User: How can a binder grip a site where greasy side chains lie exposed on strands, bordered by charged and polar groups? The target is bacterial DNA topoisomerase IV, and the binder is a nanobody.

Target sequence: MKSIALFFTLFLILSCNQPERNCTDFKTGNFKFNYLVDGKEHVGHITRTDDLQIETYGTRVDSSEVRWVNDCEVIFRTINPKSMAERKDIHIKIITTTADSYTFEYSYVGEVAKQKGEAFKVD

Starting nanobody: EVQLVESGGGLVQPGRSLTLSCAASGFTVDGYVMGWYRQAPGKQRELVAAIVRSITFYADSVKGRFTISRDNAKNSIYLQMNSLRPEDTALYYCALLGAGPGETPDDDYDYWGQGTQVTVSS

Backbone model:
């Protein structure tokens, strides 16, 4: 009991140093990310500018118009969609940040299903 | 009708340069997502480079050696290939990625040229 209590006290002290969310650090740049779609892991690469994004995975290229609706939420609209699913806008909400990474939720606008991911700054 | 015609392939020695061209008709290239793909014998087709508006992408295997570009006046895209290696040997395809002009995205397709062969050999 006493050893467990001391362990928990030390553990609480260490957990107080989480960084604040700095979403604007990720508005532009190059990123890599992992995410699950229907239980399958995907790895993508992103180049994002103020108003455009190009995303690649394997042989696939997805390009989007980028519109930030606040510091931490962005809408992607696919350029030249290949399917009906790609006509749906994508909403991204940044949840946490570090100096070189962020976690996010994404969903299709108008749908309730959400997926989670993490992206990392590159170059 | 969308058409893509590649040209500029050939046999070159390692370390040399080659420029591929893709002439487009039936649409204007500056409004669309365009790419270069390649397929070596016995391998799957792979993305080499892509361009949309002001933004470009390169596969890691060609980054720093290859440059994609667009000439709107000629309605064409190009692939400048420098420091060519034997592993760059492939059939190179120009592609329009996604739905063409006036098409619905329910038609799941890309448009492809017939390809131009690049062979890098001593």
């Amino acid at each position: 009991m006493k050893s467990i209590a001391l362990f928990f006290t030390l553990f609480l002290i260490l957990s107080c140093n989480q960084p604040e969310r700095n979403c604007t650090d990720f508005k532009t740049g190059n990123f890599k990310f992992n995410y699950l779609v229907d239980g399958k892991e995907h790895v993508g690469h992103i180049t994002r500018t103020d108003d455009l994004q190009i995303e690649t995975y394997g042989t696939r290229v997805d390009s989007s118009e980028v519109r930030w609706v606040n510091d931490c939420e962005v809408i992607f609209r696919t350029i030249n969609p290949k399917s009906m699913a790609e006509r749906k806008d994508i909403h991204i909400k940044i949840i946490t940040t570090t100096a070189d990474s962020y976690t996010f939720e994404y969903s299709y606008v108008g749908e309730v299903a959400k997926q989670k991911g993490e992206a990392f700054k590159v170059d | 009708e969308v058409q893509l015609v590649e040209s500029g392939g050939g046999l070159v020695q390692p370390g040399r340069s080659l420029t591929l061209s893709c002439a487009a008709s039936g649409f204007t290239v500056d409004g669309y997502v365009m790419g270069w793909y390649r397929q070596a014998p016995g391998k799957q087709r792979e993305l080499v480079a892509a361009i949309v508006r002001s933004i470009t992408f390169y596969a890691d295997s060609v980054k720093g050696r290859f440059t994609i570009s667009r000439d709107n006046a000629k309605n064409s895209i190009y692939l400048q290939m420098n420091s060519l290696r034997p592993e760059d040997t492939a059939l190179y395809y120009c592609a329009l990625l996604g739905a063409g002009p006036g098409e619905t995205p329910d038609d799941d397709y890309d448009y492809w040229g017939q390809g131009t062969q690049v062979t890098v050999s001593s």

Advisor: It has to cover nonpolar surface while compensating any polar groups it strips of water. The structures and binding outcomes discussed here are computed predictions, not measurements. Numbering runs sequentially along each chain, without an antibody scheme. Edited residues always belong to the binder, and each mutant is built on the best design so far, the incumbent.

User: In CDR2, Val52 rests on target Ile79, while Arg53 touches Leu52 and salt-bridges Glu65. In CDR3, Asp106 meets target Met84. Give me a call on p.Val52Phe, p.Arg53Lys and p.Asp106Asn: keep, cut, or indifferent?

Advisor: Cut; predicted binding worsens sharply. No reliable pose emerges, so crowding by the phenyl ring is only a guess.

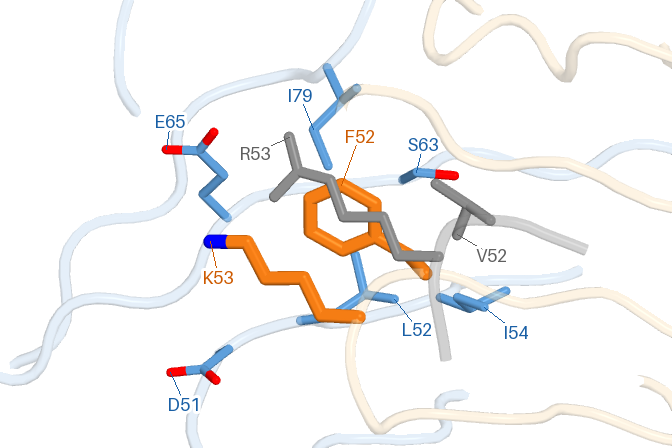
Edits p.Val52Phe and p.Arg53Lys near target Leu52, Glu65 and Ile79, with old side chains gray, new ones orange and target residues blue. Each close-up shows one of several predicted models, with close polar atoms joined by dashes; the text counts only contacts that most of the models share.

User: CDR2's Phe57 lies on target Ile54 and Thr56, and Asp106 on Met84. Would p.Phe57Tyr with p.Asp106Leu be considered affinity-maturing?

Advisor: No, the pair erodes predicted affinity. The mutant cannot be placed with confidence, leaving no contacts to show which edit is responsible.

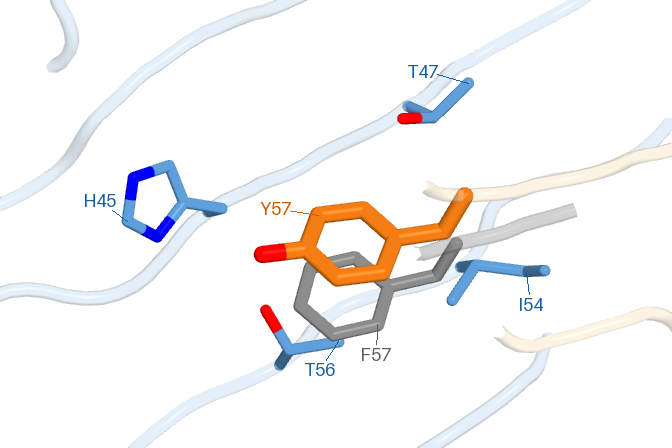
Edit p.Phe57Tyr near target His45, Ile54 and Thr56.

User: CDR1's Val33 contacts target Ile79; CDR3's Leu97 covers Val61, and its Tyr109 grazes Lys82. Evaluate p.Val33Phe, p.Leu97Ala and p.Tyr109Val against the incumbent.

Advisor: The mutant probably underperforms by a wide margin. Its placement is unresolved; enlarging one nonpolar contact while shrinking another may spoil the fit.

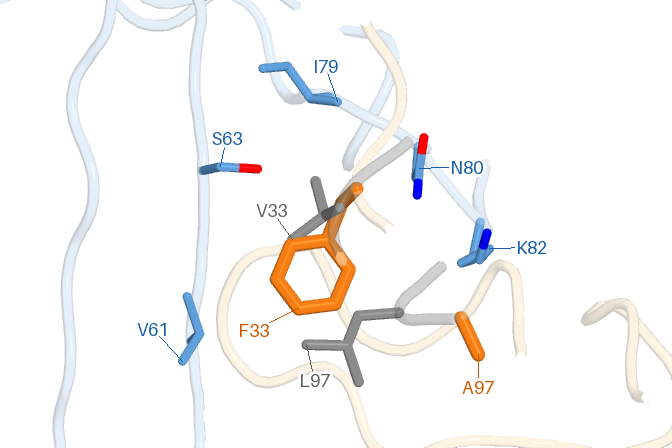
Edits p.Val33Phe and p.Leu97Ala near target Val61 and Ile79.

User: Val52 touches target Ile79, while Arg53 and CDR3's Asp110 pair with Glu65 and Lys82. Keep or cut p.Val52Gln, p.Arg53Gln and p.Asp110Ser?

Advisor: Cut; modelled binding is far worse, with no dependable pose. Neutral replacements cannot form those salt bridges, which plausibly contributes.

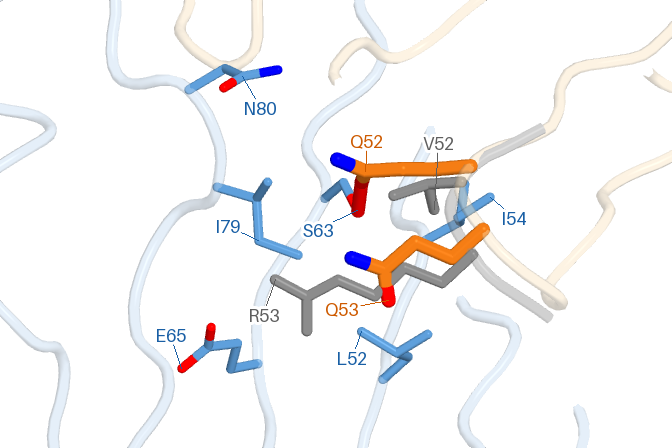
Edits p.Val52Gln and p.Arg53Gln near target Glu65 and Ile79.

User: Phe57 covers target Ile54 and Thr56. CDR3's Pro105 contacts Ser83 and Arg87, with a backbone hydrogen bond to Ser83, and Tyr109 brushes Lys82. Would p.Phe57Tyr, p.Pro105Glu and p.Tyr109Asn mature affinity?

Advisor: Yes, predicted affinity improves, and this mutant becomes the incumbent. Tyr57 adds target His45 to the ring's contacts. Glu105 only skims Lys82 and Met84, Asn109 has no steady partner, and binder Val33 loosens from Ile79. Tyrosine's extra reach may help, but it also appears in an earlier losing mutant, so the credit stays with the combination.

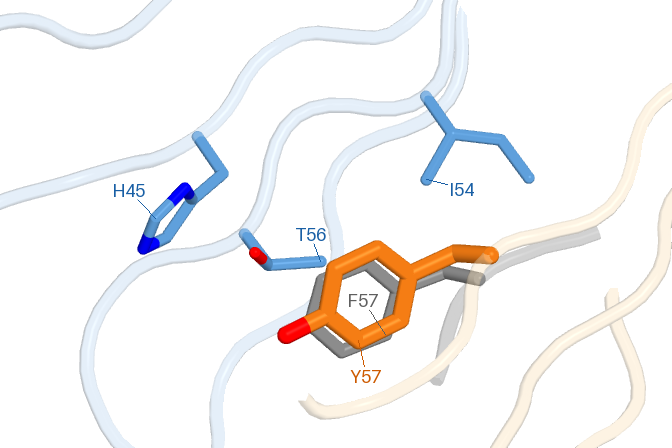
Edit p.Phe57Tyr beside target His45, Ile54 and Thr56.

User: Val52 now touches target Ile54 and Ile79, CDR2's Ser54 grazes Leu52, and Asp106 shares a backbone hydrogen bond with Lys82. How do p.Val52Gln, p.Ser54Met and p.Asp106Tyr compare with the incumbent?

Advisor: They probably underperform it badly. No trustworthy complex emerges, though glutamine's polar amide seems a poor match for two isoleucines.

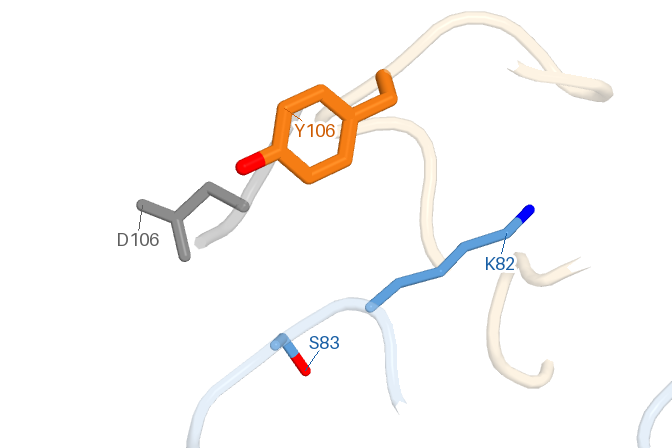
Edit p.Asp106Tyr, overlaid on the earlier pose, near target Lys82 and Ser83.

User: Val52 sits against target Ile54 and Ile79, Leu97 against Val61, and CDR3's Asp108 just reaches Lys82. Your call on p.Val52Ile, p.Leu97Ile and p.Asp108Glu?

Advisor: Cut; predicted binding worsens. Glu108 gains salt bridges to target Arg60 and Lys82, and Ile97 retains Val61, but Ile52 loses Ile79 and binder Arg53 packs less closely with Glu65. Disturbed CDR2 packing may outweigh the new charge pairs.

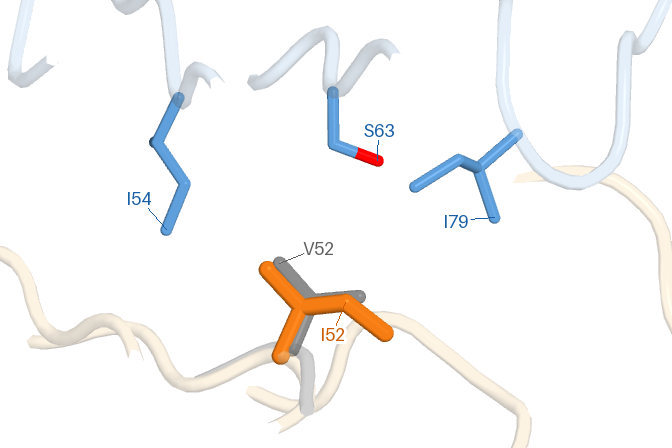
Edit p.Val52Ile near target Ile54, Ser63 and Ile79.

User: Ser54 brushes target Leu52, and Tyr57 covers His45, Ile54 and Thr56. CDR3's Ala99 touches Lys82 and hydrogen-bonds to Asn80, backbone to backbone. Are p.Ser54Phe, p.Tyr57Ser and p.Ala99Tyr affinity-maturing?

Advisor: No, computed affinity falls steeply, and the pose is uncertain. Removing a contacting ring while adding rings at small residues could create both a gap and crowding.

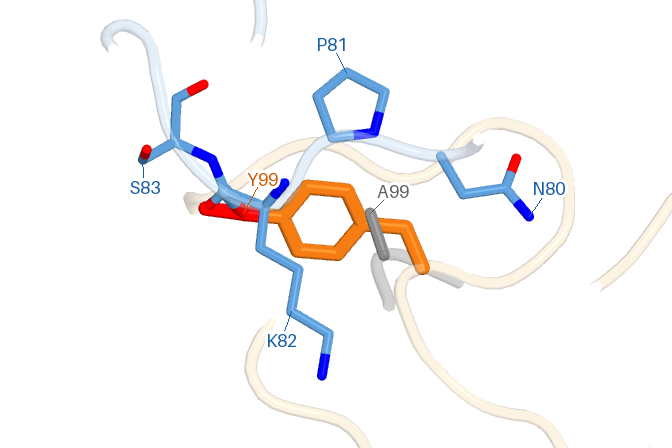
Edit p.Ala99Tyr near target Asn80, Pro81 and Lys82.

User: Val33 lightly touches target Val61, Ser63, Ile79 and Asn80. Val52 meets Ile54 and Ile79; Arg53 meets Leu52 and Ile79 and pairs with Glu65. Evaluate p.Val33Ala, p.Val52Thr and p.Arg53Lys.

Advisor: This mutant probably falls far below the incumbent. It docks differently, with Thr52 on target Ile54 and Val61, Ala33 making only glancing contacts, and Lys53 lacking a stable partner. Positive charge alone apparently cannot hold the orientation when both valines also change.

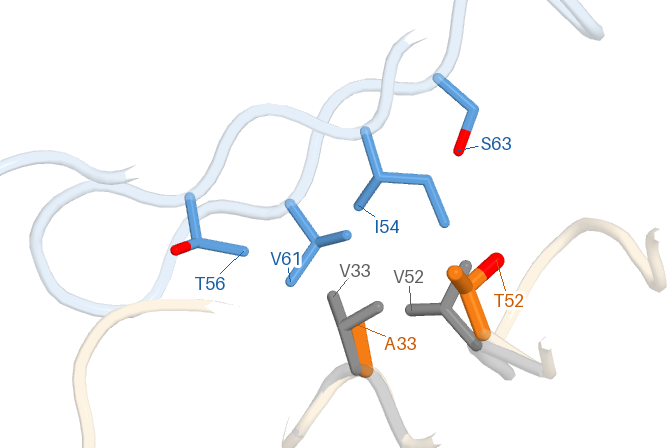
Edits p.Val52Thr and p.Val33Ala near target Ile54 and Val61, with the old binder overlaid on the new pose.

User: Arg53 bridges to target Glu65 beside Leu52 and Ile79, and Ala99 engages Asn80 and Lys82. Keep or cut p.Arg53Met with p.Ala99Phe?

Advisor: Cut; expected binding is much weaker, with no credible placement. Methionine cannot pair with a carboxylate, and phenylalanine may crowd the target loop; either could matter.

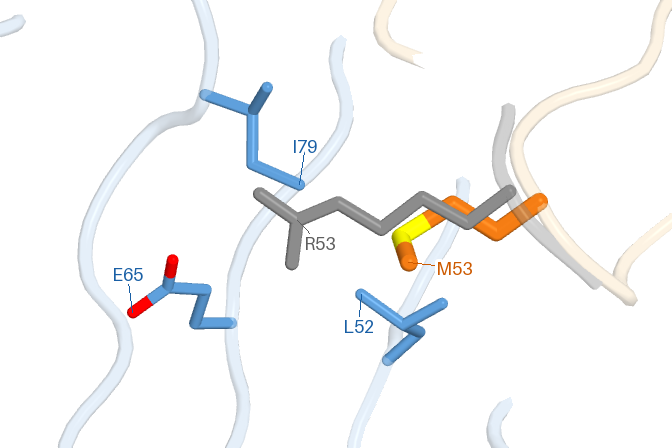
Edit p.Arg53Met near target Leu52, Glu65 and Ile79.

User: In CDR3, Thr104 skims target Arg87, Asp106 bonds to the Lys82 backbone, and Asp108 grazes that lysine. Would p.Thr104Glu, p.Asp106Trp and p.Asp108Trp mature affinity?

Advisor: Yes, they mature predicted affinity, and all carry forward. Trp108 spreads across target Lys82, Ser83, Met84 and Arg87, whereas Trp106 has no steady contact and Glu104 merely skims Arg87. Target Asn80 loses binder Tyr32 but gains Val33 and a hydrogen bond from Leu97's backbone. The broad indole at 108 plausibly suits methionine and the hydrocarbon stems of lysine and arginine, although its effect is not isolated.

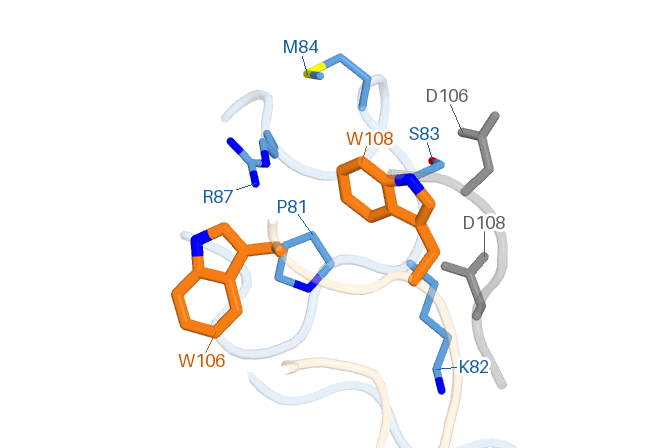
Edits p.Asp108Trp and p.Asp106Trp near target Lys82, Met84 and Arg87.

User: Val33 now contacts target Ile79 and Asn80, Tyr57 contacts Thr56, and Leu97 holds Val61 and Asn80. Evaluate p.Val33Ser, p.Tyr57Phe and p.Leu97Tyr against the incumbent.

Advisor: They probably underperform it severely. The binder shifts: Phe57 moves to target Leu52, Ser63 and Ile79, Tyr97 lies on Ile54 and Val61, and Ser33 hardly reaches Val61. Framework residues Tyr37 and Leu47 lose target Thr59 and Thr56, respectively. Extra bulk at 97 may displace that face.

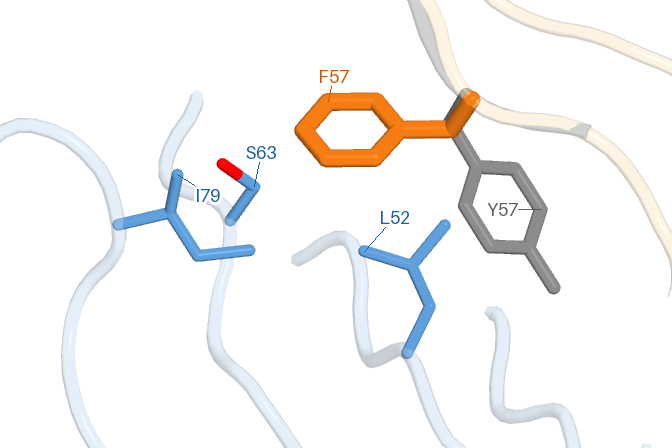
Edit p.Tyr57Phe near target Leu52, Ser63 and Ile79, with the old binder overlaid on the new pose.

User: Val33 meets target Ile79 and Asn80, while CDR2's Ile55 nestles among target Thr47, Thr49, Leu52, Gln53 and Ile54. Your call on p.Val33Glu and p.Ile55Met?

Advisor: Cut; predicted binding drops heavily. Without a reliable pose, a partly buried charge at 33 and excess length at 55 remain conjectures.

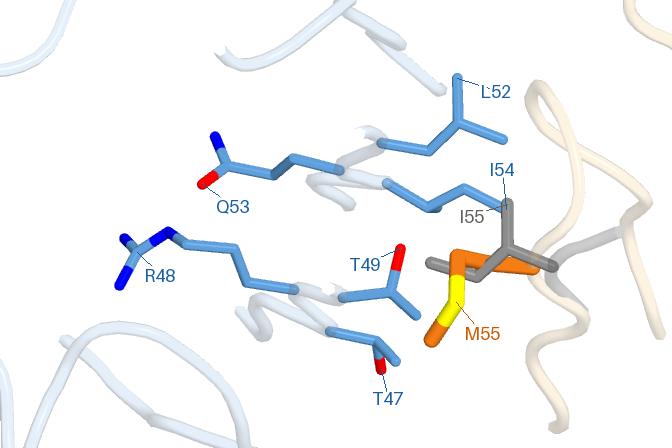
Edit p.Ile55Met, overlaid on the earlier pose, near target Thr47, Leu52 and Ile54.

User: Arg53 engages target Leu52 and Glu65, Glu105 grazes Arg87, and Trp108 covers Lys82, Ser83, Met84 and Arg87. Do p.Arg53Lys, p.Glu105Pro and p.Trp108Asp count as affinity-maturing?

Advisor: No, they greatly erode modelled affinity. Lys53 keeps the salt bridge and Pro105 regains its Ser83 backbone bond, but Asp108 only brushes Lys82. Binder Tyr32 and Trp106 gain contacts, while Val33 and Leu97 lose target Asn80 and Ala50 loses Val61. This supports a role for tryptophan at 108 without clearing the other edits.

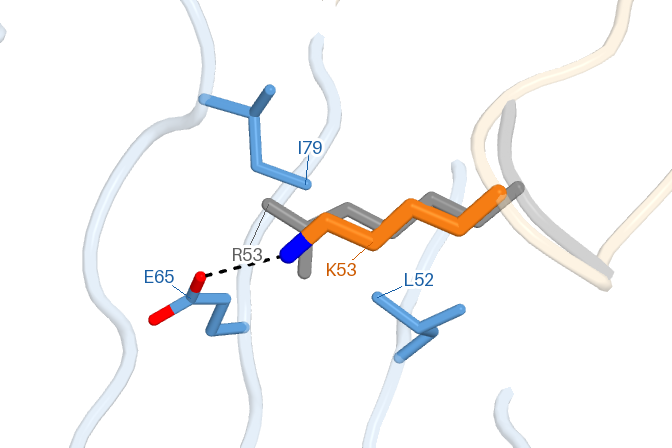
Edit p.Arg53Lys near target Leu52, Glu65 and Ile79.

User: Arg53 pairs with target Glu65, Trp106 lacks a steady partner, and Trp108 covers the patch around Met84. Evaluate p.Arg53Thr, p.Trp106Tyr and p.Trp108Pro.

Advisor: The mutant probably trails the incumbent by a long way. Its pose is unresolved, but losing both the charge at 53 and the indole at 108 is a plausible cause.

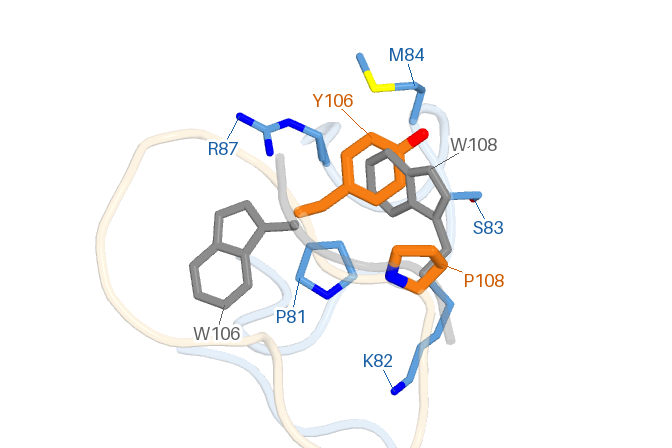
Edits p.Trp108Pro and p.Trp106Tyr near target Lys82, Met84 and Arg87.

User: CDR1's Tyr32 has no stable contact, and Ile55 touches target Thr47, Thr49, Leu52, Gln53 and Ile54. Keep, cut, or indifferent on p.Tyr32Arg with p.Ile55Val?

Advisor: Keep; predicted binding improves, making this the incumbent. Val55 retains those neighbours except Gln53, binder Val52 gains target Leu52, and Arg32 finds no steady partner. The shorter side chain may let CDR2 settle better, but the contacts do not clearly explain the gain.

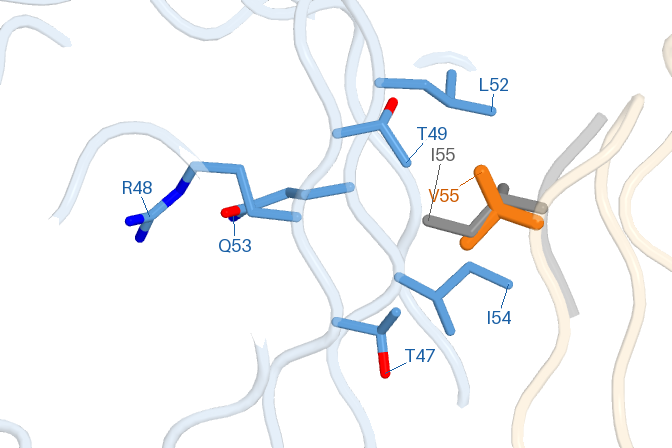
Edit p.Ile55Val near target Thr47, Thr49, Leu52 and Ile54.

User: Val33 rests on target Asn80, Arg53 engages Leu52 and Glu65, and Tyr57 meets His45 and Thr56. Would p.Val33Leu, p.Arg53Tyr and p.Tyr57Leu mature affinity?

Advisor: No, predicted affinity erodes sharply. Tyr53 keeps target Leu52 but forfeits the salt bridge. Leu33 moves to target Ile54 and the stretch from Val61 to Ser63, and Leu57 to Ile46 and Ile54 through Thr56. Binder Tyr37, Ala50 and Val52 lose packing, so the new contacts seem a poor trade.

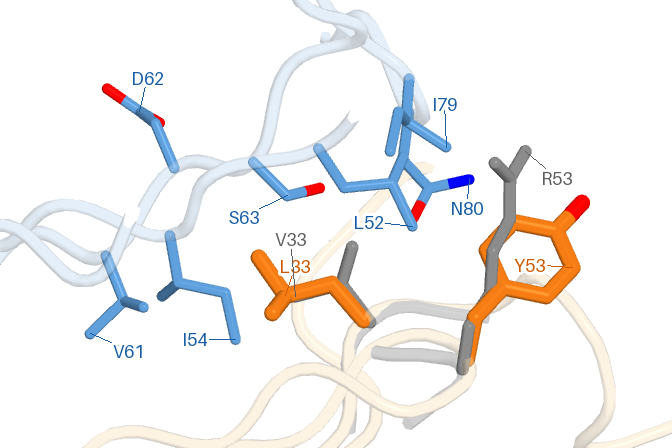
Edits p.Val33Leu and p.Arg53Tyr near target Leu52, Ile54 and Val61.

User: Val33 contacts target Asn80, which CDR3's Gly98 only brushes, and binder Thr56 grazes target Thr47 and Ile54. Evaluate p.Val33Asn, p.Thr56Gln and p.Gly98Glu.

Advisor: They probably underperform the incumbent greatly. In a shifted pose, Asn33 hydrogen-bonds to target Ser63 and Glu98 to Asn80, while Gln56 skims Thr47. Binder Val52 and Val55 lose some packing, and Leu97 loses its backbone bond. The new hydrogen bonds may not repay those losses and the cost of shedding water.

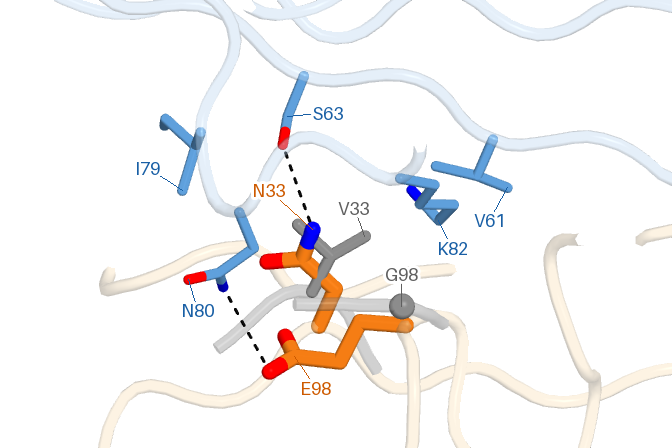
Edits p.Val33Asn and p.Gly98Glu near target Ser63 and Asn80.

User: Which design is best overall, and what does this target want?

Advisor: The best predicted design is: EVQLVESGGGLVQPGRSLTLSCAASGFTVDGRVMGWYRQAPGKQRELVAAIVRSVTYYADSVKGRFTISRDNAKNSIYLQMNSLRPEDTALYYCALLGAGPGEEEWDWNDYWGQGTQVTVSS

It carries p.Tyr32Arg, p.Ile55Val, p.Phe57Tyr, p.Thr104Glu, p.Pro105Glu, p.Asp106Trp, p.Asp108Trp and p.Tyr109Asn. Its predicted binding is far better than the starting nanobody's, with moderate confidence in the interface.

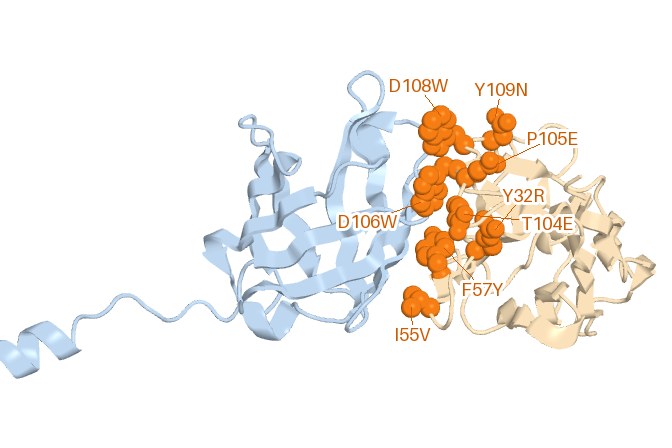
The final complex, with the target pale blue, the binder pale orange and side chains that differ from the start as orange spheres.

The predictions favor compact nonpolar side chains over the strands: binder Val52 and Val55 on target Leu52 and Ile54, and binder Leu47, Ala50 and Leu97 on target Val61. Beside these, binder Tyr57 lies on target His45 and Thr56, and Tyr37 hydrogen-bonds to the Thr59 backbone.

They also favor complementary charges, with binder Arg53 facing Glu65 and Asp110 facing Lys82. Target Asn80 is held by the small Val33 and Ala99 and by Leu97's backbone. The adjoining loop and helix accept broad aromatics, with binder Trp108 across Pro81 to Met84 and Trp106 on Arg87.

Because the edits come in groups, advice on any single position is an inference. With that caveat, the predictions argue against replacing binder Val33, Val52, Arg53 or Trp108, putting rings at 97 or 99, or adding polar contacts at the expense of existing packing.